# Fitting a nanobody to a YdhG-like domain

How does a binder cover exposed hydrophobic side chains when charged ones lie right beside them? That is the problem at this site on a YdhG-like domain-containing protein from Actinomycetes, where tyrosine, methionine and phenylalanine share strands and loops with acids and bases. Burying greasy surface is generally favorable, but stripping water from a charge has a cost.

All structures and binding effects here come from a model, with nothing measured in an assay.

Target: MGTVDDYLQGLDAADRAAIARVYEIAREVVPEAEQGLGYGMPALVHRGKPLISVKRTQKHIGVYPFSPEAVSAVADAVGRVPATGLDKGTVRFQPEHPLPADVVRALVTARRSQIEG

Starting nanobody: QVQLVESGGGMVQPGGSLRLSCAASGFTFDSLIESWVRRAPGKGPEWVSYILVGQDDTDYADSVKGRFTISRDNAKNTLYLQMNSLKPEDTALYYCARMDLVSPYRSKLIWGQGTQVTVSS

Numbering runs sequentially along each chain, not by an antibody scheme. Each mutant is made from, and compared with, the running best.

## 1. What does Gln55Glu do in CDR2?

Predicted affinity rises sharply with Gln55Glu. The glutamine only grazes the target's Thr57, His60 and Tyr64, while glutamate hydrogen-bonds to His60 and forms a salt bridge with target Arg92. Adding a complementary charge at almost the same size probably explains the gain. This becomes the running best.

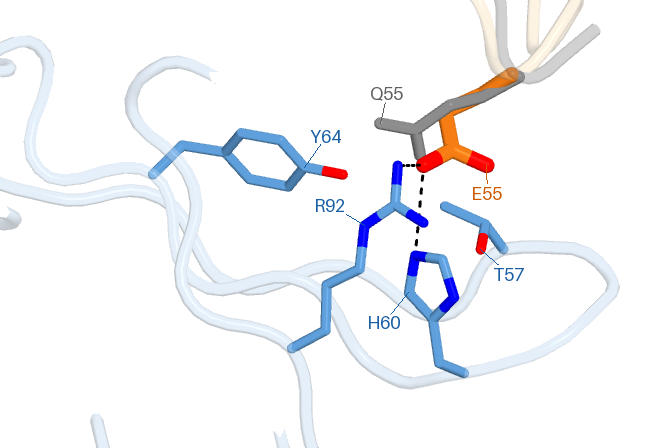
Gln55Glu, with the old side chain gray, the new one orange, and target Thr57, His60, Tyr64 and Arg92 blue. Each close-up shows one of several predicted models, with close polar atoms joined by dashes; a bond that most other predictions lack is treated as absent in the text.

## 2. How do Glu55Ser and Leu101Asp fare together?

The pair is predicted to impair binding severely, and no reliable pose emerges. Serine cannot keep the salt bridge to target Arg92, and aspartate puts a charge where CDR3's leucine rested against target Pro68 and Lys88. Either could be responsible.

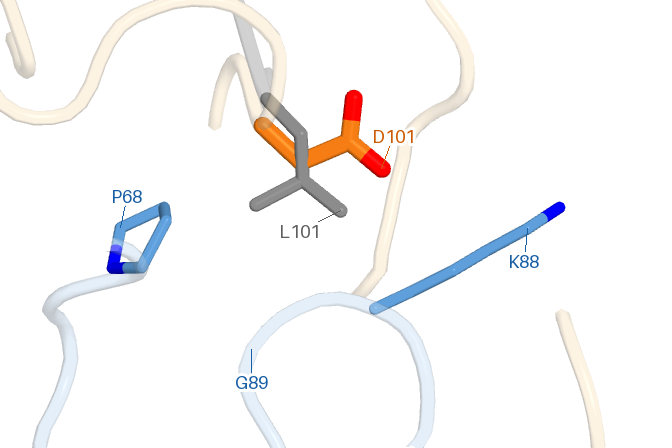
Leu101Asp, laid onto the earlier design's pose, with target Pro68, Lys88 and Gly89.

## 3. What about Leu101Phe?

Computed binding holds steady. Phenylalanine keeps leucine's contacts with target Pro68 and Lys88 and also reaches Gly89. Elsewhere, binder Leu32 meets target Tyr64, and binder Glu55 meets target Thr57. The extra contact brings no evident benefit, so leucine stays.

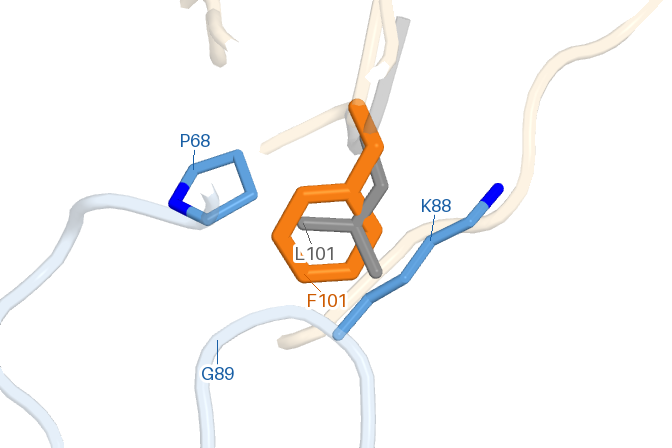
Leu101Phe with target Pro68, Lys88 and Gly89.

## 4. What follows from Gly54Glu?

Predicted affinity is about the same. This CDR2 glycine has no consistent partner, and glutamate lands near the target's negatively charged Asp87. Binder Glu55 gains contact with target Thr57, perhaps offsetting some repulsion. The running best is unchanged.

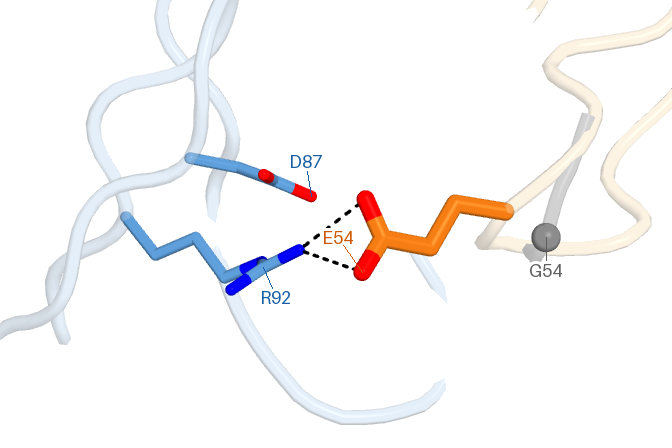
Gly54Glu with target Asp87 and Arg92.

## 5. How does CDR3 respond to Met99Val?

Computed binding stays level. Methionine lies against target Tyr39 and Phe66, whereas the shorter valine reaches only Tyr39. Hydrogen bonds from binder Ser35 and Tyr50 also disappear. The contacts do not explain why these losses are tolerated, and methionine is retained.

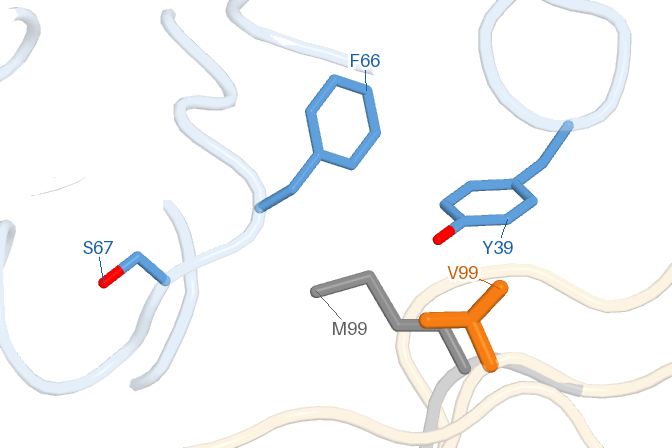
Met99Val with target Tyr39, Phe66 and Ser67.

## 6. What happens with Tyr50Leu plus Tyr105Phe?

Predicted affinity falls steeply, leaving no dependable pose. In CDR2, Tyr50 covers target Gly40, Met41 and Lys55 and hydrogen-bonds to that lysine. In CDR3, Tyr105 leans on target Glu69 and shares a backbone hydrogen bond with it, which phenylalanine could in principle keep. Tyr50Leu is thus the likelier cause, though it is not isolated.

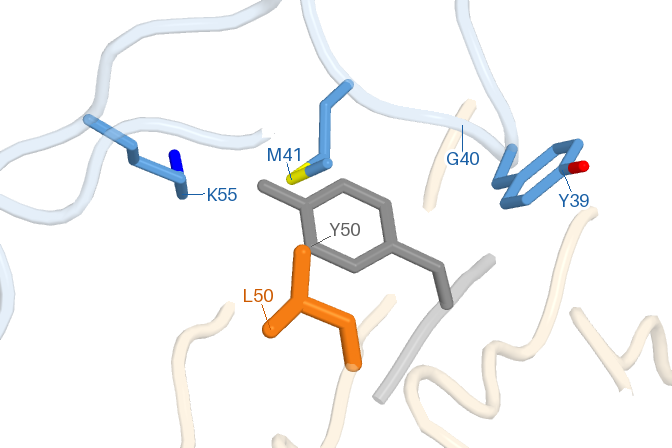
Tyr50Leu with target Tyr39, Gly40, Met41 and Lys55.

## 7. What does Leu109Trp change?

Computed binding goes down a long way. The CDR3 leucine sits against target Tyr39, but with tryptophan the nanobody cannot be placed confidently. The double ring may be too bulky for this spot.

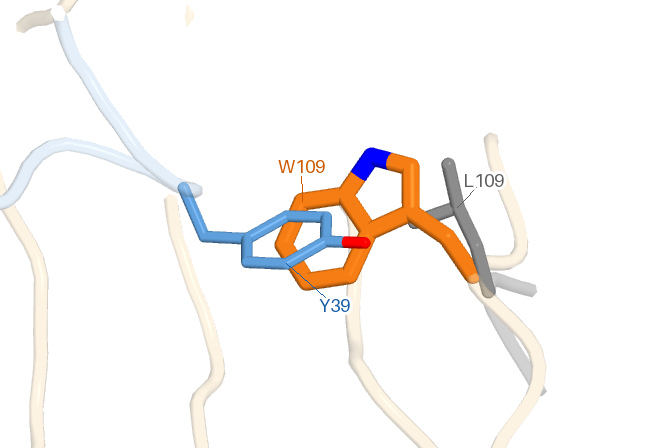
Leu109Trp with target Tyr39.

## 8. How does Ser35Trp play out in CDR1?

Ser35Trp is predicted to impair binding greatly. Serine hydrogen-bonds to the backbone of target Tyr39, while tryptophan simply presses against that residue. Binder Ile33 and Trp47 both lose contact with Tyr39, and Ile33 also leaves target Phe66, suggesting that the large ring displaces its neighbors.

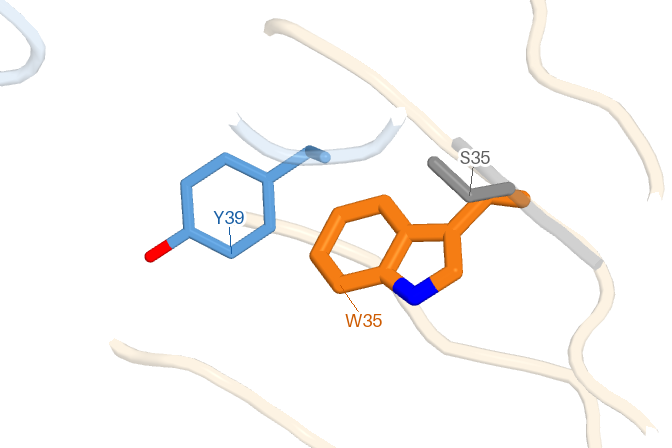
Ser35Trp with target Tyr39.

## 9. What is the effect of Leu109Glu?

Computed binding goes up. Like leucine, glutamate lies against target Tyr39, but it also makes a hydrogen bond to it. A short carbon chain with a polar tip plausibly suits both the ring and the hydroxyl of tyrosine. Glu109 joins Glu55 in the running best.

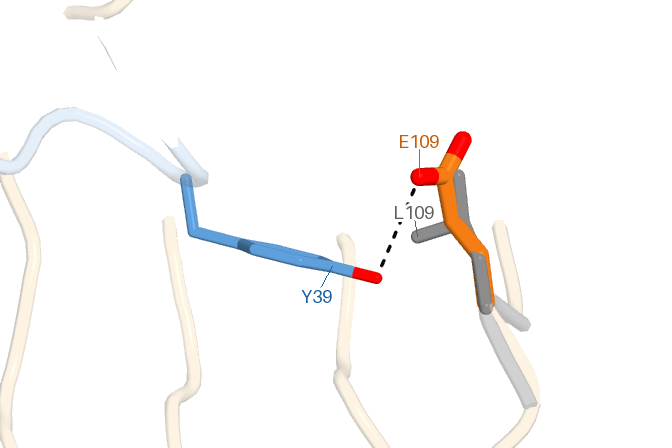
Leu109Glu with target Tyr39.

## 10. Where does Leu52Pro lead?

Predicted affinity falls heavily, and the model finds no convincing pose. This CDR2 leucine nestles among target Met41, Lys55 and Tyr64. Proline has less reach, lacks a backbone NH and restricts the chain, so it may both remove packing and distort the loop.

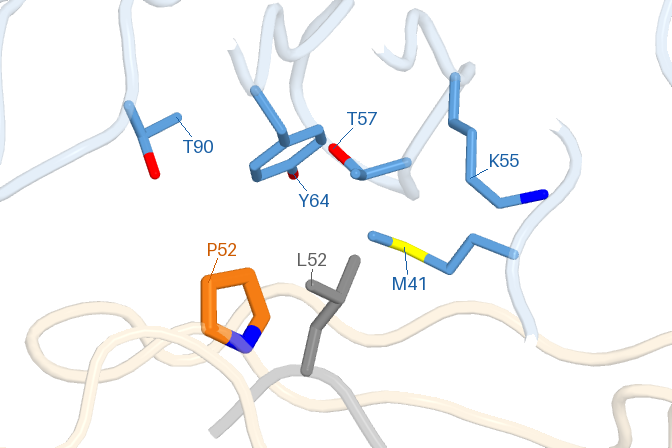
Leu52Pro with target Met41, Lys55, Thr57, Tyr64 and Thr90.

## 11. How does Leu101Tyr compare?

Leu101Tyr is predicted to impair binding. Both side chains touch target Pro68 and Lys88, so the contacts offer no explanation. Since phenylalanine was tolerated in an earlier background, the added hydroxyl may be poorly accommodated.

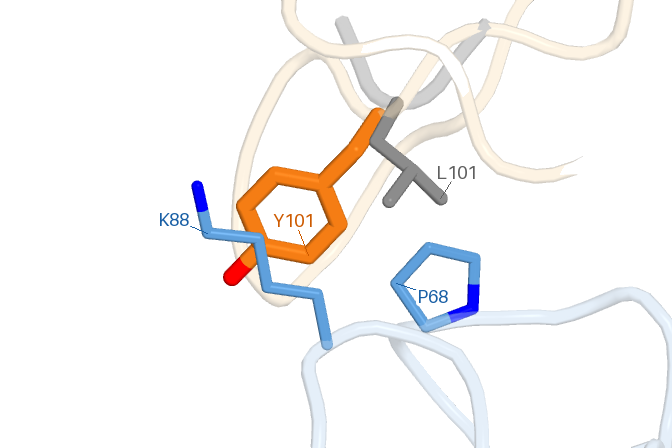
Leu101Tyr with target Pro68 and Lys88.

## 12. What do Gly54Glu and Ser103Pro do together?

Predicted affinity rises, and both mutations are carried forward. Glu54 again sits near target Asp87. In CDR3, serine's faint contact with target Pro68 gives way to proline's faint contact with target Lys88. Binder Leu32 and Glu55 pick up target Tyr64 and Thr57, respectively, while binder Ile33 loses target Phe66.

Proline may help by stiffening the loop. However, Gly54Glu alone was neutral only in a background without Glu109, so neither mutation can take sole credit.

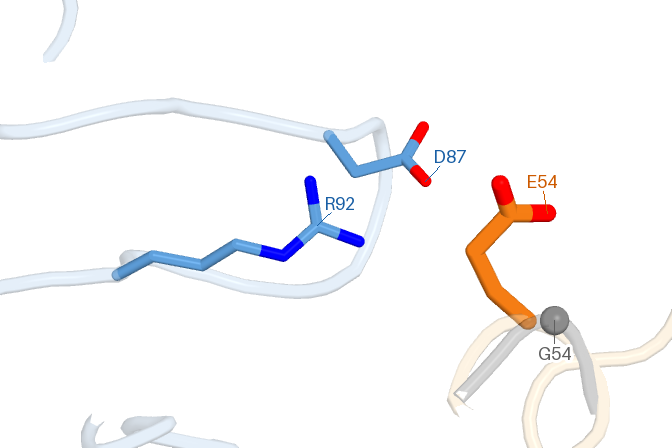
Gly54Glu, one of the paired mutations, with target Asp87 and Arg92.

## 13. What comes of Met99Leu?

Predicted affinity is essentially unchanged. Leucine touches target Tyr39 and Phe66 just as methionine does. Together with the valine result, this suggests that several aliphatic shapes fit here. The running best keeps methionine.

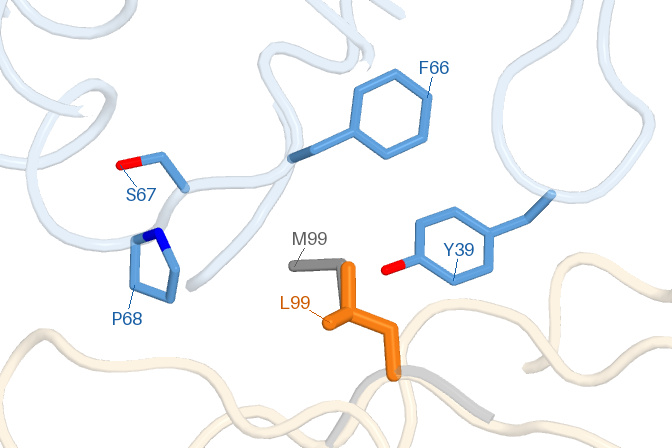
Met99Leu with target Tyr39, Phe66, Ser67 and Pro68.

## 14. How does Tyr50Ile fare?

Computed binding goes down sharply. Isoleucine retains target Met41 but loses Gly40 and Lys55, including the hydrogen bond. Binder Leu32, Ile33 and Trp47 shed contacts too. New links from binder Asp30 and Glu54 to target Lys88 do not appear to compensate. Tyrosine's reach and hydroxyl probably help seat the wider interface.

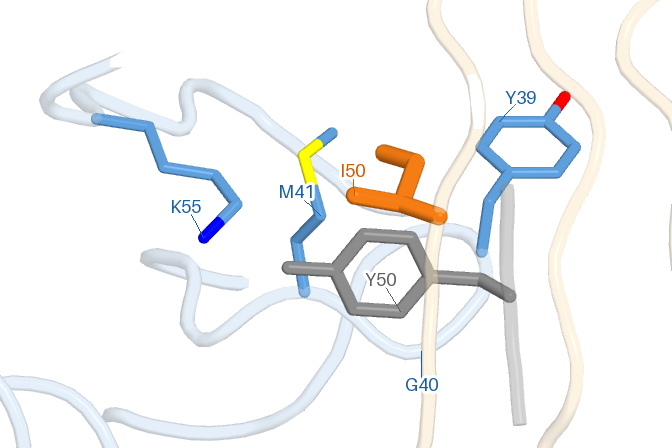
Tyr50Ile with target Tyr39, Gly40, Met41 and Lys55.

## 15. What happens with Ser35Met?

Predicted affinity falls. Methionine touches target Tyr39 but gives up serine's hydrogen bond to its backbone. Binder Trp47 loses target Leu37 and Tyr39, and binder Tyr50 no longer packs against target Lys55. As with tryptophan, a larger side chain seems to crowd a spot suited to a small polar one.

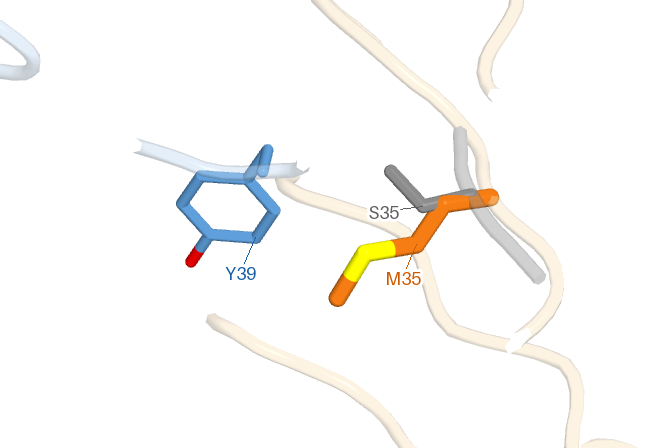
Ser35Met with target Tyr39.

## 16. What does Asp57Tyr do in CDR2?

Asp57Tyr is predicted to impair binding. Aspartate forms a salt bridge with target Lys55, whereas tyrosine rests against that lysine and target Thr57. Binder Leu52 also loses touch with the lysine. Charge pairing appears to be worth more here than added surface.

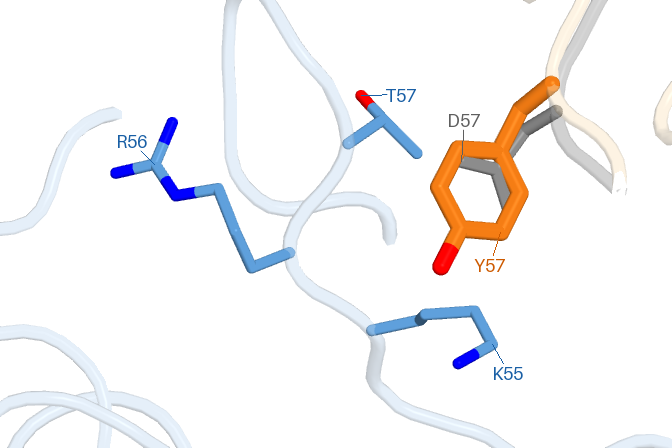
Asp57Tyr with target Lys55, Arg56 and Thr57.

## 17. What about Tyr50Asn with Ser107Val?

Computed binding goes down. Asparagine only skims the patch that tyrosine covered, while CDR3's valine touches target Pro68 as serine did. Binder Asp59 gains a salt bridge to target Lys55, but binder Ser35 and Tyr105 lose their hydrogen bonds to the target backbone. Removing tyrosine is the more plausible cause, although valine may contribute.

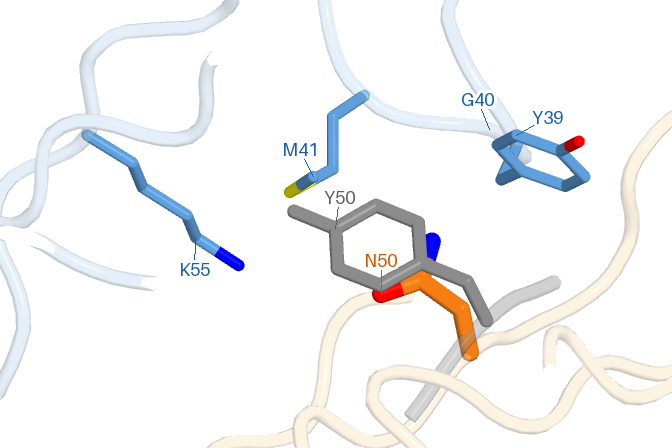
Tyr50Asn with target Tyr39, Gly40, Met41 and Lys55.

## The overall best

Mutant 12 ranks highest, with predicted affinity far above the start. It carries Gly54Glu, Gln55Glu, Ser103Pro and Leu109Glu. In its confidently modelled interface, binder Glu55 keeps the salt bridge to target Arg92 but hydrogen-bonds to target Tyr64 instead of His60.

Final nanobody: QVQLVESGGGMVQPGGSLRLSCAASGFTFDSLIESWVRRAPGKGPEWVSYILVEEDDTDYADSVKGRFTISRDNAKNTLYLQMNSLKPEDTALYYCARMDLVPPYRSKEIWGQGTQVTVSS

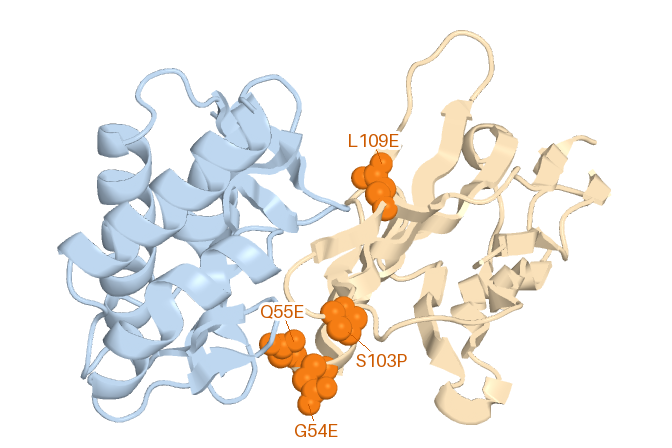
The final complex, with the target pale blue, the binder pale orange, and side chains that differ from the start as orange spheres.

## What this target wants

The predictions favor acidic binder residues with specific partners: Glu55 for target Arg92, Asp57 for target Lys55, and Glu109 for target Tyr39. They also favor tyrosine at binder position 50, which both packs and hydrogen-bonds, and a small serine at 35 to meet the target backbone.

Binder Ile33, framework Trp47 and Leu52 supply hydrophobic cover around target Tyr39 and Met41. There is more latitude at binder position 99, which accepts methionine, valine or leucine, and at 101, which accepts leucine or phenylalanine. Glu54 and Pro103 are supported as a pair.

In the binder, the predictions argue against bulk at 35, tryptophan at 109, proline at 52, tyrosine at 57 or 101, and smaller replacements for Tyr50. On this surface, they reward well-placed polar partners more than larger side chains.